Student: The target is a glutaredoxin-like domain from Corynebacterium, possibly one part of a larger protein. Its sequence is: MRRVELMVRESCGSCARVAEQIAPVVAKHGASLSLVDVDKAADPELAMEYGDRLPVVVIDGEEFACWEVDNEDLAAELR

The starting minibinder, 78 residues long, is: GENERRIEASIQENVRIFREVVERLGFSEAELEKVTRRLYQIARNGKPAGHSVEQVKRAFRKLLERSIRNLIRKKAAQ

Co-folded model of the target and the binder:
């Protein structure tokens, strides 16, 4: 099962929109979707790594996209 | 425009750096092609959102750092 993580933060105005946009594609492909708040996560390095370019989609530990997501590209990646 | 040229030059510099890593570690051209697509994707995403050239270049650097780290981990696991 592929693991999709969306890196987010509370001040990120677009993060909720992108989460809603990708959720149906992730579900359709039987992958899991987790929203990871970079400021609340146990790993303090997440905010340093992702915090200036949120939201970030990470798939199985590999960065896929930041700021925006093309759902066709995401579907192809998850196939 | 000048910003597009600066972004394109930055993409090519990142591709050049990543190619050397891919070759040195013995990974395939497929890894380089994937990162190259992601660099252009970042550039395309940044323009309509109004991100500066500097923000785009920083996103390139972060992608490259993670991608290199991932290849090193893959190599160590072999």

Where does it sit?

Tutor: The structures and binding effects we discuss are all computed, not measured. The binder's second and third helices lie against a target strand running from E62 to C66, and against W67 in the loop that follows. Acidic target residues, including E49, D52 and E77, surround the site. Each design is compared with the parent sequence, meaning the best one so far.

Student: In binder helix 2, K34 forms a salt bridge with target E62. What does K34A do?

Tutor: Predicted binding is much weaker. Alanine makes no lasting contact with the target, so the lost charge pairing is the likely cause.

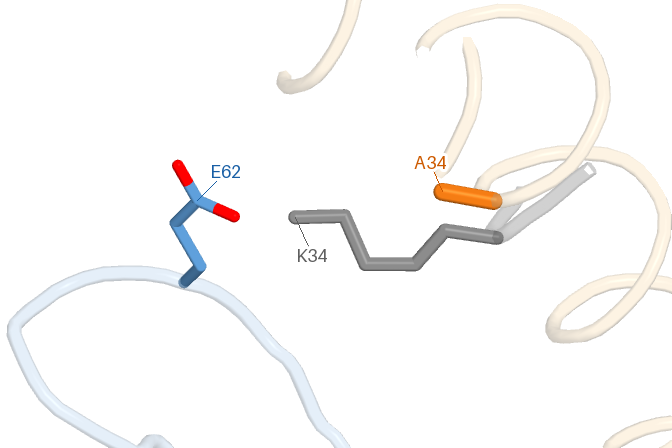
K34A is shown near target E62, with the old side chain gray, the new one orange and the target blue. Here and below, any dashes link polar atoms that lie close in one sampled model; only those that persist from model to model count as bonds in the text.

Student: On the same helix, R38 hydrogen-bonds to the backbone of target E63 and F64, rests against F64 and pairs with E77. What about R38Y?

Tutor: The calculation strongly disfavors it. The complex cannot be modelled reliably, so tyrosine's contacts are unknown, though losing arginine's charge plausibly matters.

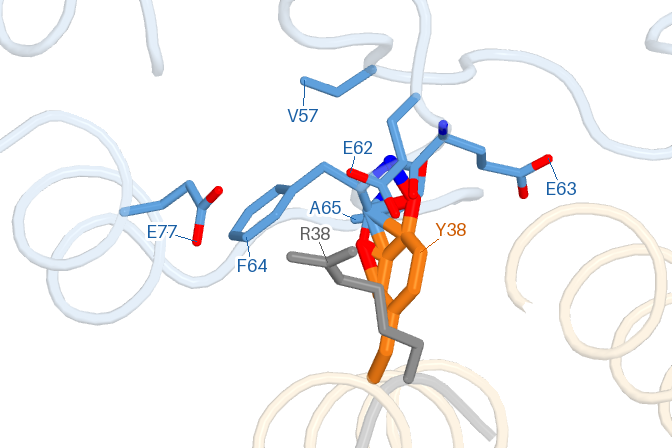
R38Y is shown with target residues including E63, F64 and E77.

Student: H51, in a binder loop, lies against target W67. How does H51R fare?

Tutor: Predicted binding is stronger, and this becomes the parent sequence. Arginine still touches W67, and binder A49 now does too. The loop may fit the ring more closely, and a positive charge may suit this acidic target.

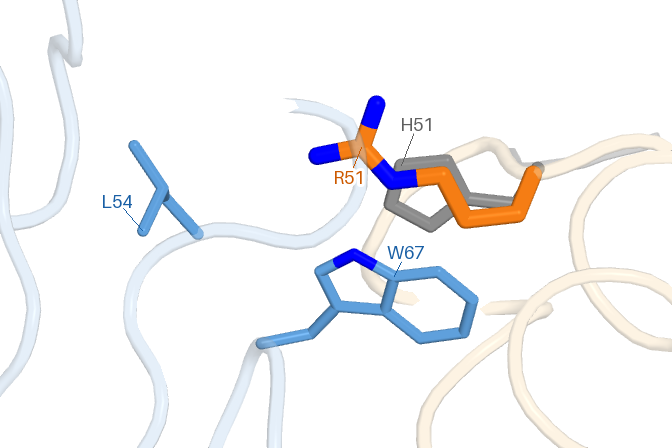
H51R appears beside target L54 and W67.

Student: With H51R in place, binder R38 still engages target E63, F64 and E77. What does R38Y do here?

Tutor: It is inferior by the score. Tyrosine touches E63 and F64 and bonds to the E63 backbone, but loses the F64 backbone bond and the E77 salt bridge. Binder K62 and L63 also lose their packing. A neutral ring seems a poor substitute for arginine's charged tip.

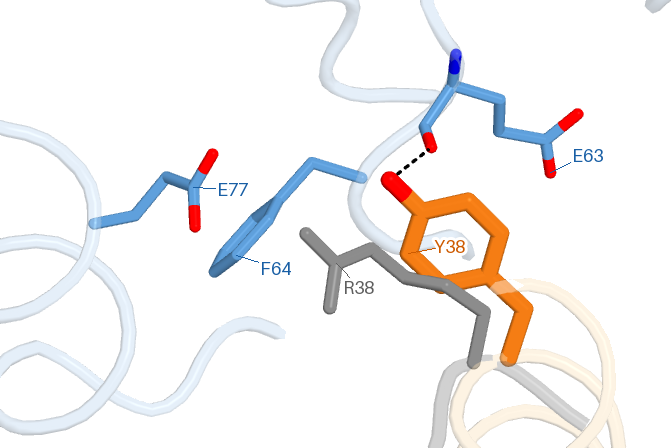
R38Y is drawn with target E63, F64 and E77.

Student: In binder helix 3, R58 makes a salt bridge with target D52. What happens with R58K?

Tutor: Predicted binding is essentially unchanged, so the parent sequence keeps arginine. Lysine retains the bridge and lies against D52, although binder Q41 loses contact with target A65. Either positive side chain appears adequate.

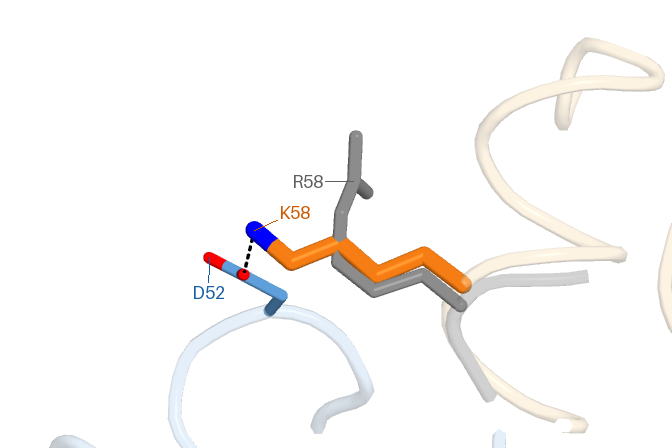
R58K is shown next to target D52.

Student: I42, in binder helix 2, nestles against target C66 and W67. And I42M?

Tutor: The calculation disfavors it. Methionine touches C66 but no longer W67. Its long, flexible chain may fit this spot less well than a compact, branched one.

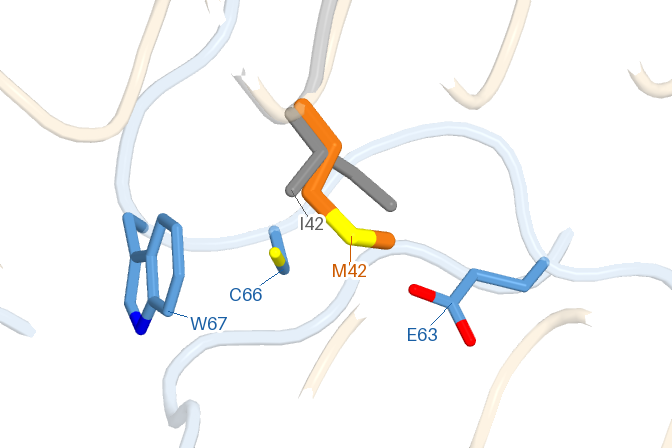
I42M appears with target E63, C66 and W67.

Student: R38L replaces the arginine that reaches target E77 and the backbone of E63 and F64. What is the result?

Tutor: Predicted binding is weaker. Leucine keeps only the packing against F64, and binder L63 loses contact with target E63. As with tyrosine, hydrophobic contact apparently cannot make up for the missing polar interactions.

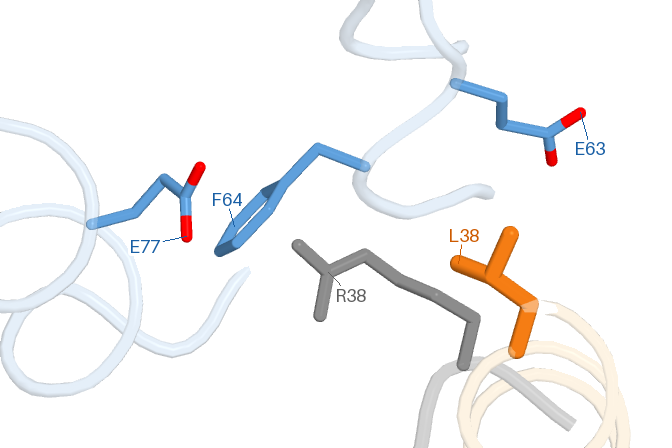
R38L is shown among target E63, F64 and E77.

Student: In binder helix 3, K62 bonds to the backbone of target M48 and lies along R53. How does K62Y compare?

Tutor: By the score, it is inferior. Tyrosine keeps those interactions and also touches target E49, so the contacts do not explain the result. Removing a positive charge near acidic residues is one possible cost.

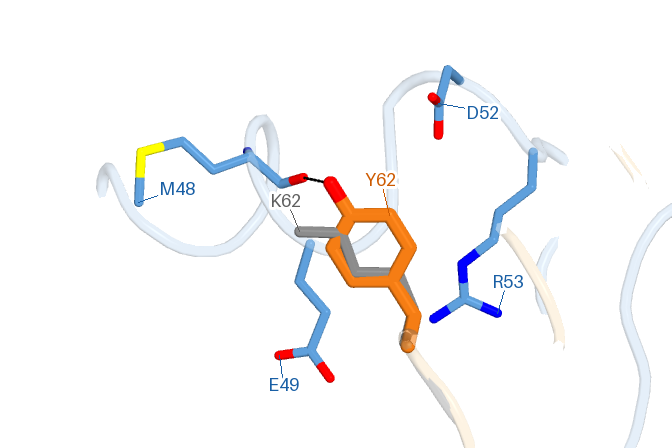
K62Y is drawn with target M48, E49, D52 and R53.

Student: Q41, in binder helix 2, touches target A65. What does Q41R do?

Tutor: Predicted binding is much stronger, so the parent sequence now carries Q41R+H51R. Arginine lies across target F64 and A65, bonds to the F64 backbone and forms a salt bridge with D73. Binder R38 shifts its packing from target F64 to E63 and gains a bridge to E62. The benefit probably comes from a side chain long enough to engage both the strand and an acid beyond it.

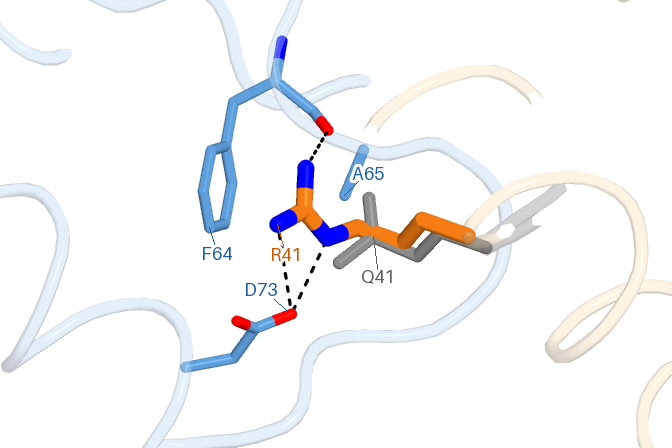
Q41R appears beside target F64, A65 and D73.

Student: R44, on the same helix, only grazes target D73. What about R44V?

Tutor: The score is about level, and the mutation is not kept. Valine has no persistent target contact, and binder R66 loses its bond to the target G61 backbone. R44 seems to contribute little in this parent sequence.

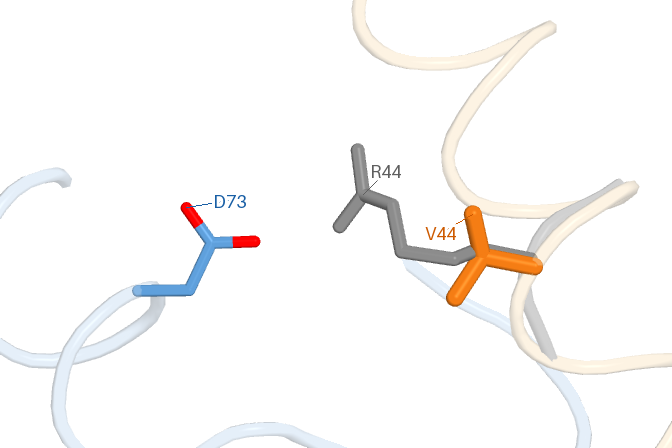
R44V is shown near target D73.

Student: Binder R41 now contacts target F64, A65 and D73. How does R41W fare?

Tutor: It is far inferior by the score. Tryptophan leans on F64 and D73, but the backbone bond, salt bridge and A65 contact disappear. Placing a bulky, neutral ring against an aspartate may add to those losses.

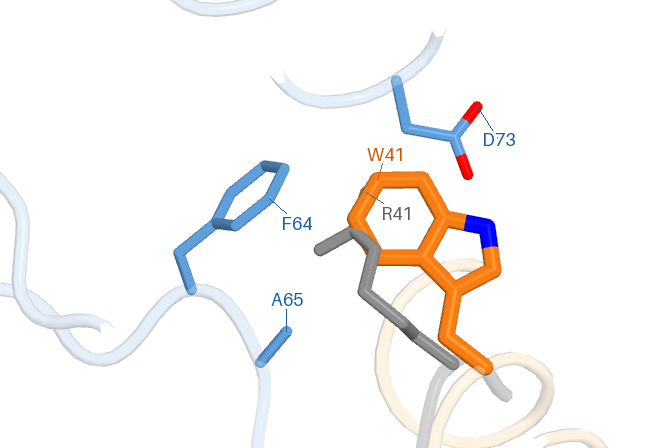
R41W is drawn with target F64, A65 and D73.

Student: In binder helix 3, R66 pairs with target E49 and hydrogen-bonds to Y50 and the G61 backbone. What happens with R66K?

Tutor: That design has weaker predicted binding. Lysine merely rests against E49, although binder K62 gains a bond to the target M48 backbone. The charge is unchanged, so arginine's reach and its broad, hydrogen-bonding guanidinium group are probably what matter.

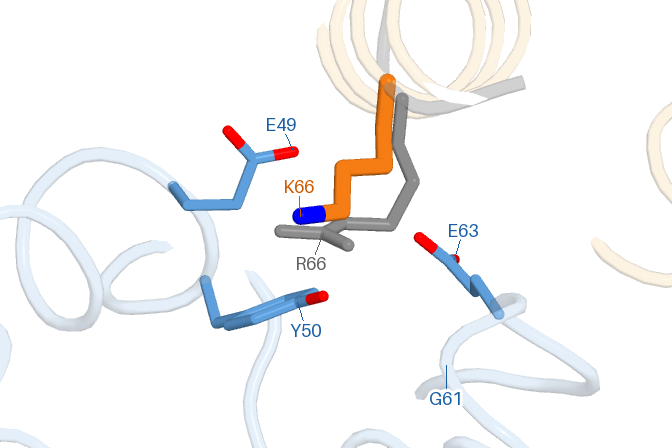
R66K appears with target E49, Y50, G61 and E63.

Student: V56, also in helix 3, sits against target W67. And V56F?

Tutor: It is heavily disfavored by the calculation. No trustworthy arrangement of the complex emerges, so there are no new contacts to read. Phenylalanine may simply be too large for the space beside W67.

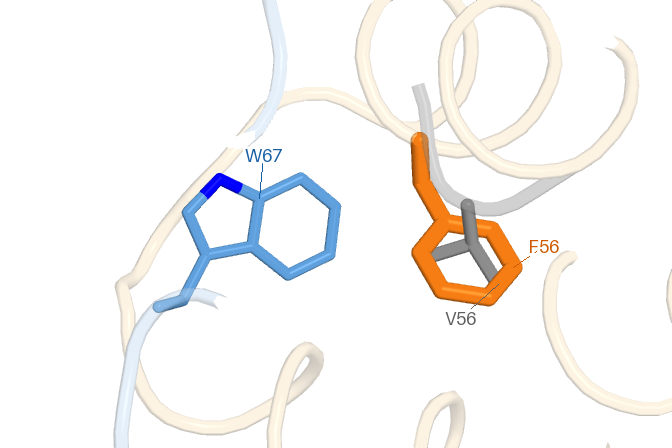
V56F is shown beside target W67.

Student: Farther along that helix, N70 hydrogen-bonds to the backbone of target G61. What does N70S do?

Tutor: Predicted binding becomes much weaker. Serine loses that bond and only brushes target E62, while binder R38 stops packing against target E63. Serine is polar too, but probably too short to reach the backbone.

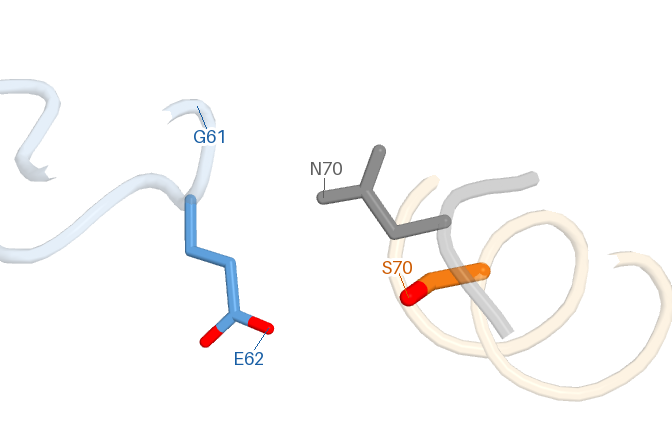
N70S is drawn near target G61 and E62.

Student: N45, in binder helix 2, bonds to the backbone of target C66 and E68 and touches W67 and E68. How does N45I compare?

Tutor: It scores as inferior to the parent sequence. Isoleucine keeps the packing, but its side chain cannot form hydrogen bonds, and binder A49 loses contact with W67. Asparagine's amide, both a donor and an acceptor, likely suits this exposed backbone.

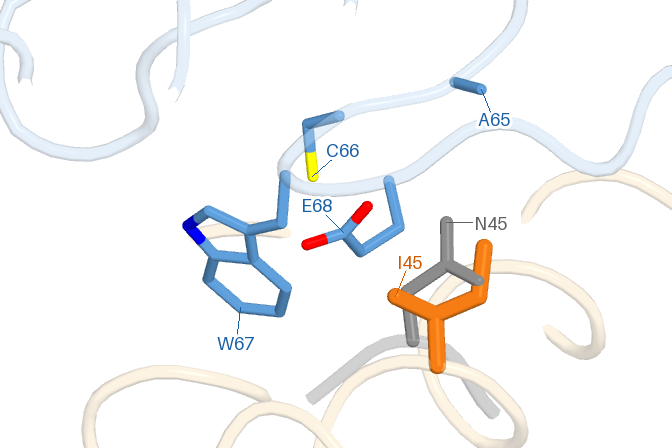
N45I appears with target A65, C66, W67 and E68.

Student: What about R41A, at the arginine that spans target F64, A65 and D73?

Tutor: The calculation disfavors it. Alanine keeps no stable hold on the target, and binder R38 moves its packing from target E63 back to F64. Glutamine, tryptophan and alanine all trail arginine here, which suggests that its salt bridge and backbone bond are valuable.

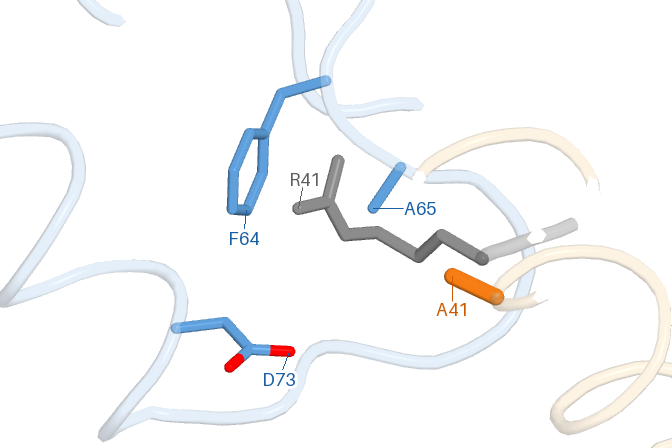
R41A is shown with target F64, A65 and D73.

Student: In the current parent sequence, I42 and loop residue A49 both touch target W67, while F60 in helix 3 has no regular target contact. What does I42V+A49T+F60M do?

Tutor: Predicted binding is stronger, and all three mutations are kept. V42 meets target C66 and W67, T49 touches target E68, and M60 still makes no lasting contact. Binder R38 and N45 lose some packing, and binder R66 loses its bond to target G61. The fit around W67 may improve, but no single mutation can be credited because they change together.

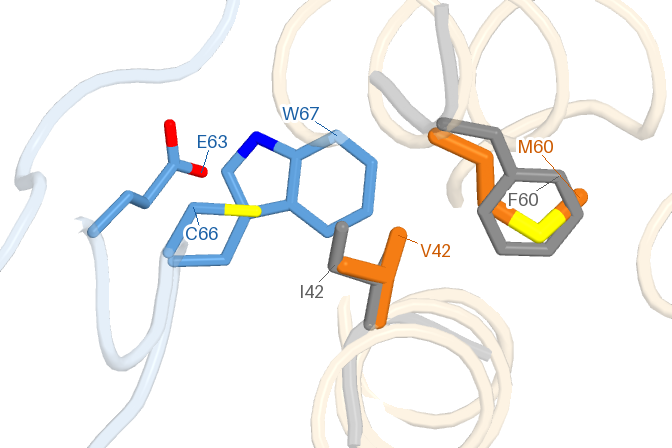
I42V+F60M is shown with target E63, C66 and W67.

Student: Which design is best overall?

Tutor: The one carrying Q41R+I42V+A49T+H51R+F60M. It is far superior to the start by the score, and its interface is predicted with confidence. Its sequence is: GENERRIEASIQENVRIFREVVERLGFSEAELEKVTRRLYRVARNGKPTGRSVEQVKRAMRKLLERSIRNLIRKKAAQ

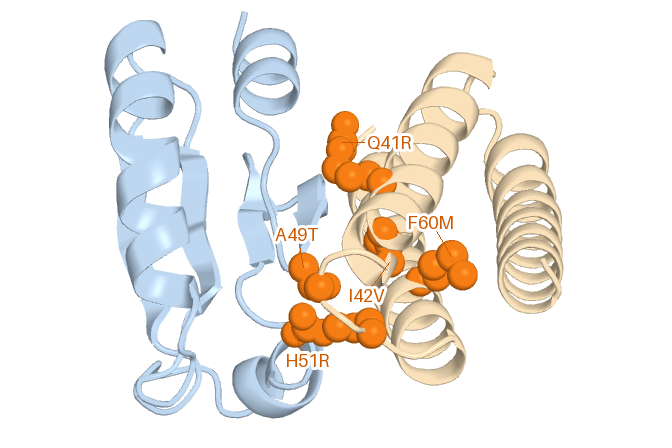
The whole final complex is shown with the target pale blue, the binder pale orange and the side chains that differ from the start as orange spheres.

Student: So what does this target want from a binder?

Tutor: The predictions favor positive side chains facing its acids: binder K34 at target E62, R38 at E62 and E77, R41 at D73, and R66 at E49. Arginine is preferred over every alternative tried at binder positions 38, 41 and 66, whereas lysine serves about equally at 58.

They also favor side chains that hydrogen-bond to the target backbone. Binder R38 and R41 do so along the strand, and the asparagines N45 and N70 near its ends. Around target W67, the calculation prefers compact hydrophobic residues, with valine at binder position 56 and valine or isoleucine at 42, plus arginine at 51 in the loop.

By these predictions, the things to avoid are larger or longer side chains at binder positions 56 and 42, aromatic rings in place of the positive residues at 38, 41 and 62, and any shortening or hydrophobic swap that gives up a salt bridge or a backbone hydrogen bond at the mutated position.